# Editing a minibinder against ribosomal silencing factor RsfS

The target was ribosomal silencing factor RsfS.

Target sequence: MTEMNKNSSQPVQNDTSAGKDKVRSTELARLAISALEDKKAEDVRVIDIEEVSVLADYFIIATGNNRTQVQAMADEVEMRLGKAGAAPRQIEGYQAANWILLDFGDVIIHLFDAQNRLFYDLERIWKDGTQIDPDAL

Starting binder: PTERERRIALLLERREFMKFMLRFEKRWIERMERAGASREKIEPIEEVYREDEEMFRRVLEELERELQ

Here is the predicted structure of the unmutated complex.
Amino acid sequence: MTEMNKNSSQPVQNDTSAGKDKVRSTELARLAISALEDKKAEDVRVIDIEEVSVLADYFIIATGNNRTQVQAMADEVEMRLGKAGAAPRQIEGYQAANWILLDFGDVIIHLFDAQNRLFYDLERIWKDGTQIDPDAL
Amino acid sequence: PTERERRIALLLERREFMKFMLRFEKRWIERMERAGASREKIEPIEEVYREDEEMFRRVLEELERELQ
């Protein structure tokens, strides 16, 4: 059965203008990548989807080795982007943590444990986007 | 747990994962439509949605076989 995530059913008020232009969304993506790297995320992928989606600029994918690490990755991303003035519009999947969605509007982040990453090719959704080296962003 | 029990647990997890992805894709398509995106931008995502519907169906069929 579908289970609601912690706080996923509560409205998240958005006083921020996070990610409304490309400079801002790039800054948020950099913060997310740094947070993920500090939590030892593996296989971090960044896709610029501005040309193929009117809704967002960046799609970020990362892998953790276990549920606890995936949750810690999500917590760190939310904390750092929050300090930069960006509140998530939606967080899904936090409790099970075999995958987690963090939706910040112009930056969308999917966090996987390794087994789900091997099963599902998420990048098919954005195959026409531009892959960016996370270290160059 | 037995090998069969491990397969069932994996299939249950995949079922829930595919439900999430189908829901995410459908919501994304709807948001693009409301934002006035062209068919050229929406069609590729609709194709992935159809592929994922087929993947979901296969997971359900295999789960049913294991539970029989």
């Amino acid at each position: 059965m579908t289970e609601m995530n912690k706080n996923s059913s509560q409205p998240v008020q958005n006083d921020t203008s996070a990610g409304k232009d490309k400079v801002r969304s790039t800054e948020l993506a950099r913060l997310a990548i740094s947070a993920l790297e500090d939590k030892k995320a593996e296989d971090v992928r960044v896709i610029d989807i501005e040309e193929v989606s009117v809704l967002a600029d960046y799609f970020i994918i990362a892998t953790g080795n276990n549920r606890t690490q995936v949750q810690a990755m999500a917590d760190e991303v939310e904390m750092r982007l929050g300090k930069a003035g960006a509140a998530p519009r939606q967080i899904e999947g936090y409790q099970a943590a075999n995958w987690i969605l963090l939706d910040f509007g112009d930056v969308i982040i999917h966090l996987f444990d390794a087994q789900n990453r091997l099963f599902y090719d998420l990048e098919r959704i954005w195959k026409d986007g531009t892959q960016i080296d996370p270290d160059a962003l | 747990p037995t090998e069969r029990e491990r397969r069932i647990a994996l299939l249950l997890e995949r079922r829930e994962f595919m439900k999430f992805m189908l829901r995410f894709e459908k919501r994304w398509i709807e948001r693009m439509e409301r934002a006035g995106a062209s068919r050229e931008k929406i069609e590729p995502i609709e194709e992935v949605y159809r592929e994922d519907e087929e993947m979901f169906r296969r997971v359900l069929e295999e789960l049913e076989r294991e539970l029989q």

All structures and binding effects described here were predicted by computation, and none was measured.

## 1. M18F and A37S

Together, M18F and A37S weakened predicted binding, and neither edit was kept. On the binder's first helix, F18 met target F119 and Y120 just as methionine had. In the binder's loop, S37 gave up alanine's contact with target V54. The pose also shifted, and binder F20 lost target E92 and W99. A rigid ring may have fitted poorly, or the polar serine may have loosened the loop's hold, but this variant could not separate the two.

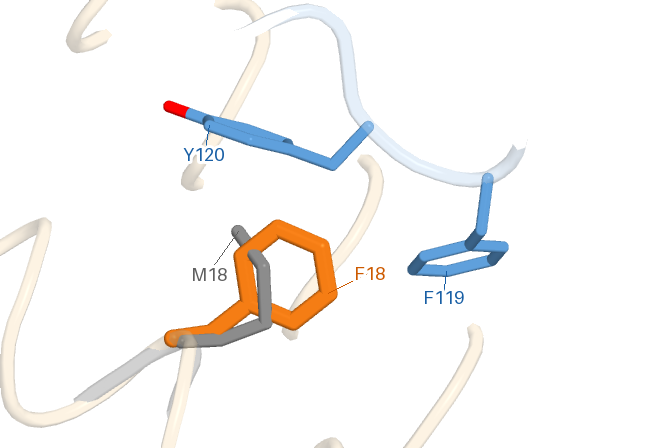
M18F beside target F119 and Y120, with the old binder laid onto the new pose; in close-ups the old side chain is gray, the new one orange and target residues blue. Dashes in these pictures mark polar contacts in a single prediction; the discussion ignores those that don't recur across predictions.

## 2. E25L

E25L strengthened predicted binding and gave a new working design. The glutamate, on the first helix, had hydrogen-bonded to target Y120 while lying against target I125. Leucine lost the bond but stayed against I125, and binder M32 picked up target S53. A hydrocarbon side chain probably suited this spot better because a carboxylate is costly to pull out of water, and a hydrogen bond may not repay that cost.

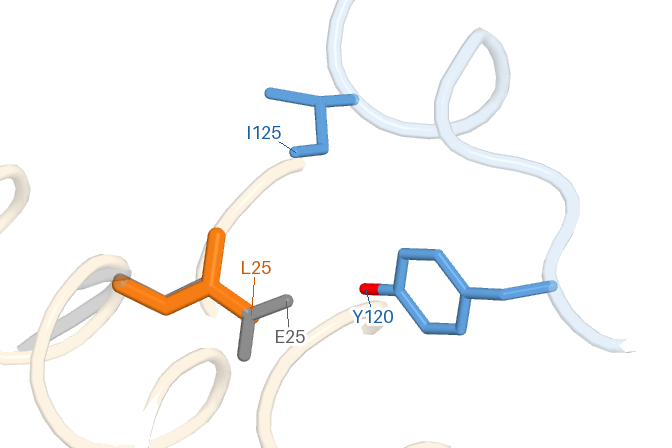
E25L with target Y120 and I125.

## 3. M18S

Predicted binding was weaker with M18S, so methionine stayed. M18 had rested against the rings of target F119 and Y120, whereas serine made no lasting contact with the target. The small polar side chain likely left that aromatic surface uncovered.

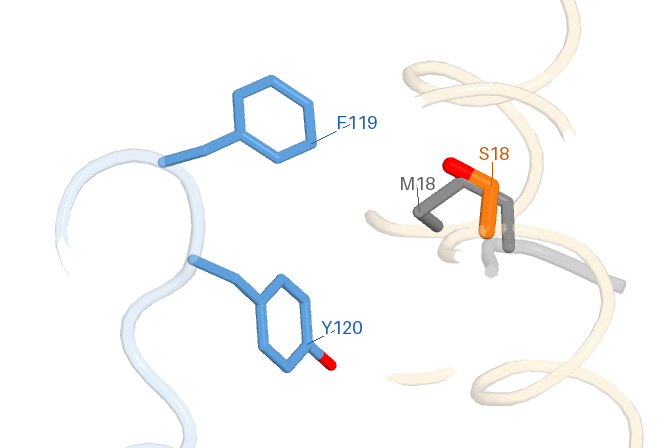
M18S with target F119 and Y120.

## 4. L10K and F24Y

The variant carrying L10K and F24Y had stronger predicted binding, and both first-helix edits entered the working design. L10 had leaned on target Q115, which lysine only grazed. F24 had contacted F59, L101 and H110 on the target's strands. Tyrosine lost F59 but kept L101 and H110, and added a hydrogen bond to the histidine. The gain came despite lost salt bridges from binder R27 to target E92 and from binder R31 to target D103. Adding a polar bond while retaining the ring was a plausible cause, though this variant alone could not assign credit.

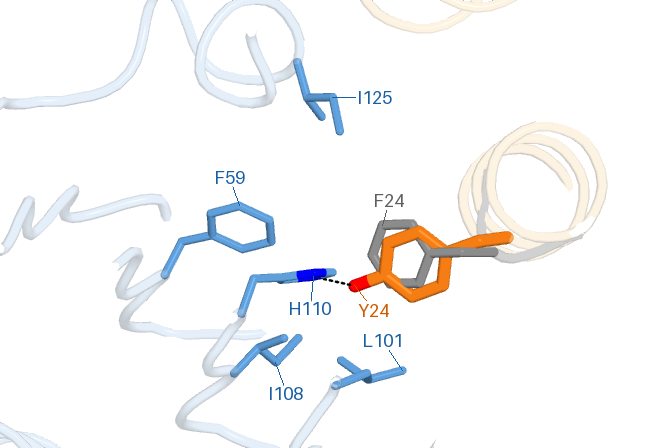
F24Y with target F59, L101, I108, H110 and I125.

## 5. V59I

V59I left predicted binding about the same and was not adopted. Valine, on the binder's second helix, had contacted target F119, while the larger isoleucine only brushed it. Binder F17 gained a contact with target N116. The extra carbon apparently found nothing useful to fill.

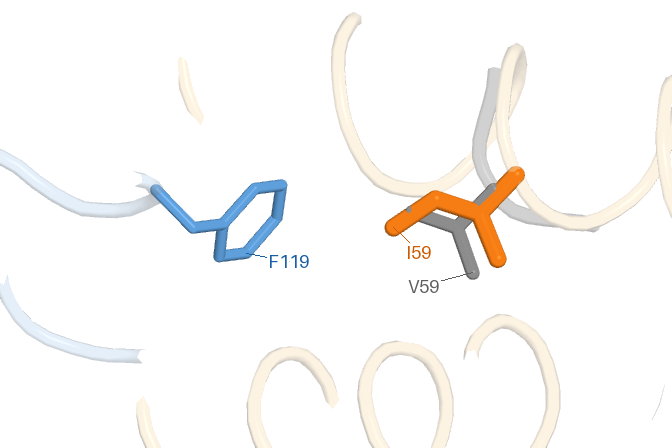
V59I with target F119.

## 6. V48E

With V48E, predicted binding became much weaker, and the edit was dropped. Valine, on the second helix, had sat against target R124 and I125. Glutamate kept both neighbors and even formed a salt bridge with R124. Elsewhere, binder M32 lost target S53, and binder K41 lost its hydrogen bond to the backbone of target E51.

The likely problem was a charge placed against nonpolar I125. Binder E51 and D52 had also paired with R124 from the start, so another acid may have had little to offer.

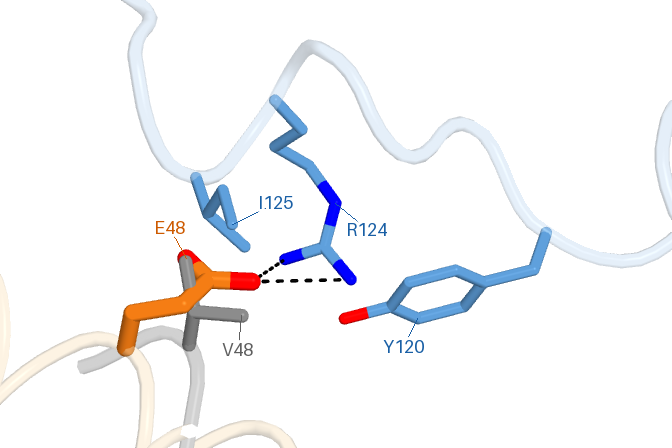
V48E with target Y120, R124 and I125.

## 7. F17Y and W28I

Combining F17Y and W28I made predicted binding much weaker, so neither was carried forward. Both positions lay on the first helix. Y17 retained phenylalanine's contacts with target W99, F112, F119 and Y120 and added N116. W28 had spanned target L55, I108 and W126, but isoleucine reached only W126. Binder M32 again lost target S53, and binder K41 its bond to the backbone of target E51. Removing the broad indole ring could explain the damage, but so could putting a hydroxyl into an aromatic cluster, and neither edit was tested alone.

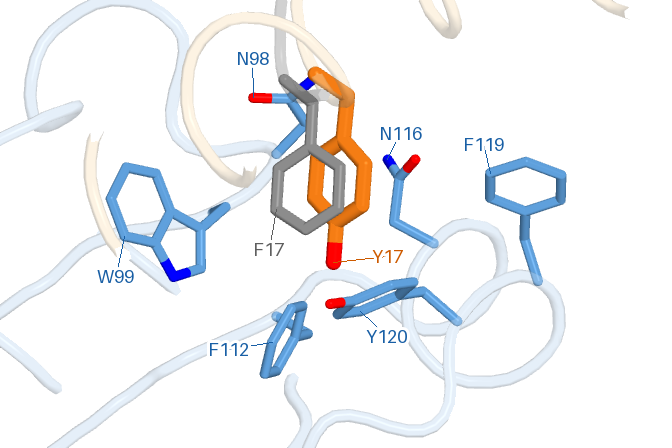
F17Y with target N98, W99, F112, N116, F119 and Y120.

## 8. F20R

F20R produced stronger predicted binding, and this variant became the working design. Phenylalanine, on the first helix, had lain against E92, W99 and L101 of the target's strands. Arginine gave up L101 but remained against E92 and W99, hydrogen-bonded to the backbone of both, and formed a salt bridge with E92. Binder F17 also gained target N116, and binder M21 gained target W99. Arginine probably suited this partly polar site because its long stem could cover surface while its guanidinium group engaged both the acid and the backbone.

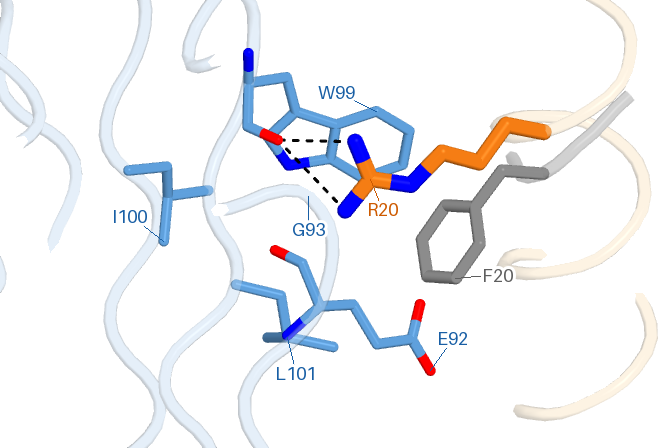
F20R with target E92, G93, W99, I100 and L101.

## 9. R31M

Predicted binding hardly changed with R31M, and the working design kept arginine. R31, late in the first helix, had contacted target L55 while sitting near the like charge of target R89. Methionine preserved the L55 contact and removed that charge, but binder M32 lost its own contact with L55. Either the effects cancelled or the repulsion had been minor.

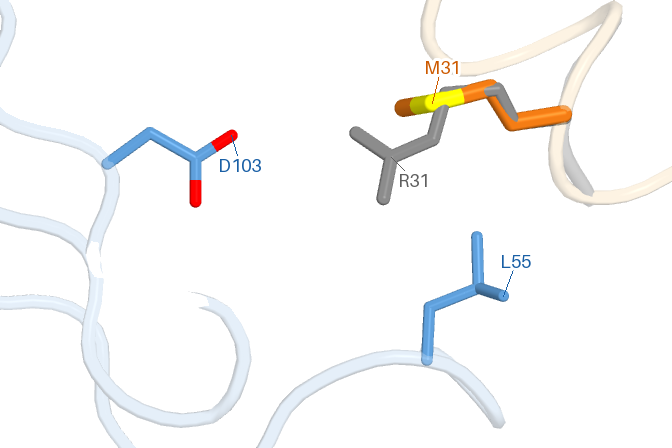
R31M with target L55 and D103.

## 10. R27W

R27W made no appreciable difference to predicted binding and was set aside. In the working design, this first-helix arginine had regained its salt bridge with target E92. Tryptophan lost the bridge and only skimmed target D103, while binder M32 gained target W126. The bridge seemed dispensable, perhaps because binder R20 also paired with E92.

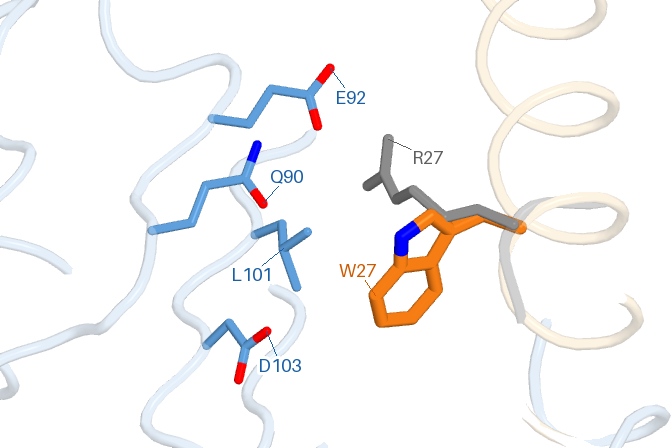
R27W with target Q90, E92, L101 and D103.

## 11. K10M

With K10M, predicted binding stayed roughly level, and lysine was retained. K10 had only grazed target Q115, and methionine found no consistent partner. The position appeared too peripheral for a nonpolar side chain to bury useful surface.

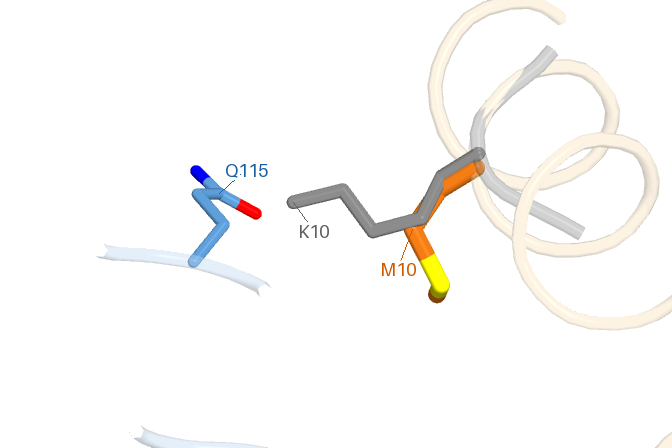
K10M with target Q115.

## 12. K10L

K10L, which restored the starting residue, left predicted binding essentially unchanged and was not kept. Leucine and lysine each made only glancing contact with target Q115. This reversal suggested that F24Y had supplied the gain in variant 4, although the working design had acquired R20 in the meantime.

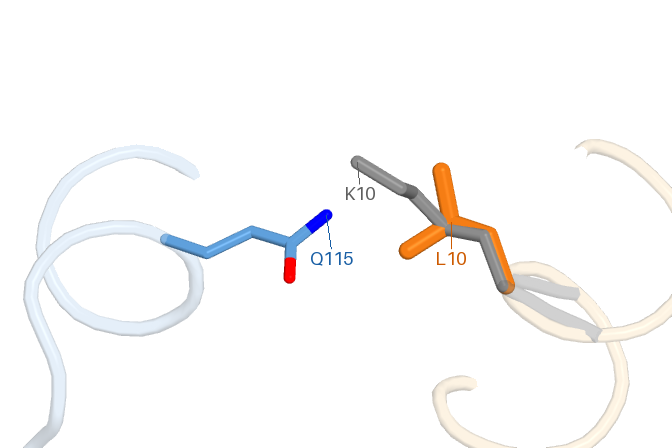
K10L with target Q115.

## 13. R27F

Predicted binding was about the same after R27F, so R27 remained. Phenylalanine lost the salt bridge with target E92 and made no stable target contact, while binder M32 again reached target W126. As with tryptophan, the ring found little to cover and the missing bridge seemed to cost little.

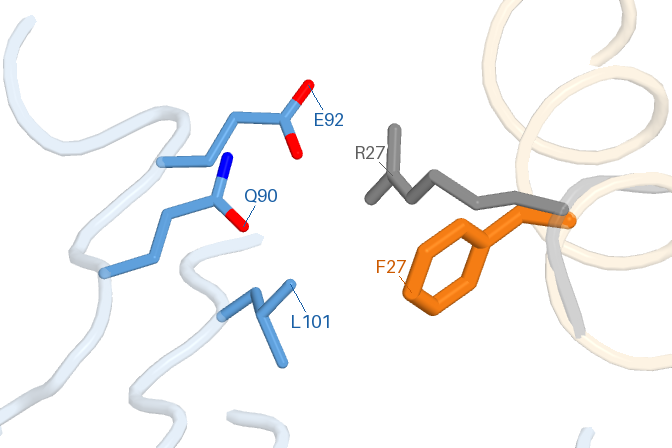
R27F with target Q90, E92 and L101.

## 14. E13R

E13R had little effect on predicted binding and was not adopted. Glutamate, on the first helix, had hydrogen-bonded to target N98 and N116 while lying near the negatively charged target D113. Arginine removed both the bonds and the like-charge pairing, and merely brushed target Q115. The bonds may have been offset by repulsion, or worth little where water could replace them.

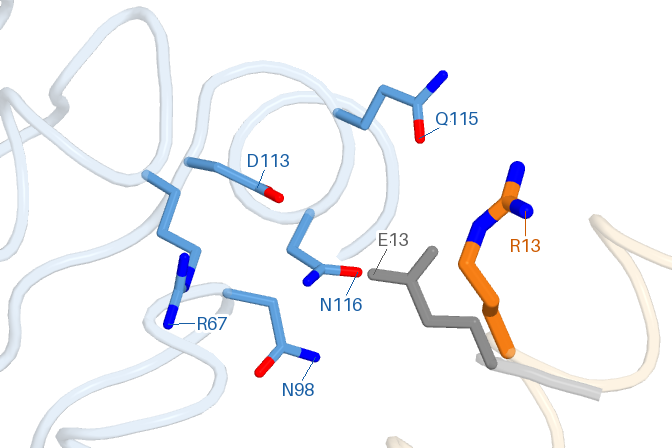
E13R with target R67, N98, D113, Q115 and N116.

## 15. R20K and E51F

Editing the binder with R20K and E51F weakened predicted binding sharply, and both edits were discarded. Lysine stayed against target W99 but lost arginine's backbone hydrogen bonds and its salt bridge with target E92. On the second helix, binder E51 had formed a salt bridge with target R124, which phenylalanine scarcely touched. Lysine's positive charge did not reproduce arginine's network, probably because it lacked the flat, branched guanidinium group. Since polar contacts vanished at both sites, neither edit could be blamed alone.

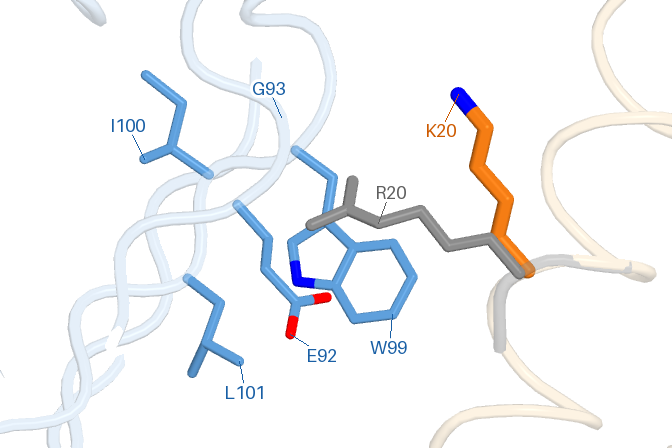
R20K with target E92, G93, W99, I100 and L101.

## 16. E13D

E13D brought no real change in predicted binding, and glutamate stayed. The shorter aspartate lost the hydrogen bonds to target N98 and N116, no longer sat close to target D113, and made no lasting target contact. Together with E13R, this suggested that position 13 contributed little on balance.

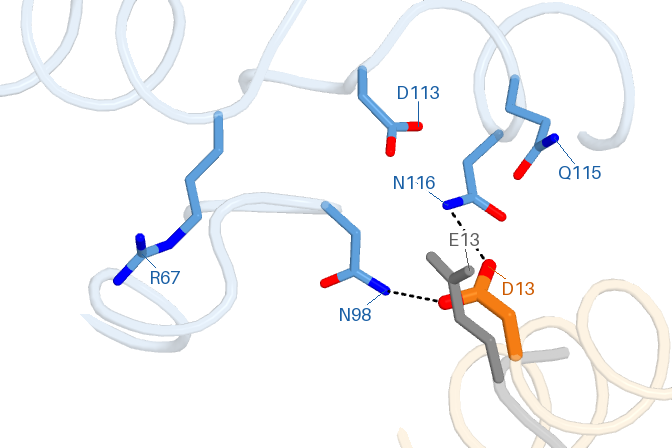
E13D with target R67, N98, D113, Q115 and N116.

## The final design

The best design overall was variant 8, carrying L10K, F20R, F24Y and E25L. Its predicted binding was much stronger than that of the starting binder, and its interface was modelled with confidence.

Final binder: PTERERRIAKLLERREFMKRMLRYLKRWIERMERAGASREKIEPIEEVYREDEEMFRRVLEELERELQ

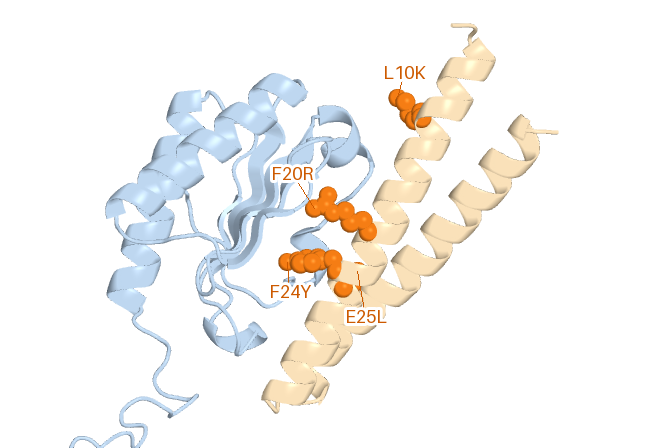
The final complex, with the target pale blue, the binder pale orange and the side chains that differ from the start as orange spheres.

## What the predictions favored for RsfS

The predictions favored a largely nonpolar core. Binder F17, M18, M21 and M55 covered the aromatic patch of target W99, F112, F119 and Y120, and position 18 did better with methionine than serine. Binder L25 and V48 met target I125, where both positions preferred an aliphatic side chain to glutamate. W28 supplied a broad ring against target I108 and W126, though its importance, like that of F17, was tested only in a paired edit.

Polar groups were favored where they had well-placed partners: arginine at binder position 20 for target E92 and the nearby backbone, and probably tyrosine at 24 for target H110. Binder E51 and D52 paired with target R124, but neither was tested alone. Binder positions 10, 13, 27, 31 and 59 tolerated the substitutions tried without benefiting.

The predictions argued against acids beside target I125, even when they offered a hydrogen bond or salt bridge, and against uncovering target F119 and Y120. Less directly, they cautioned against shrinking binder W28 or treating lysine as a stand-in for binder R20.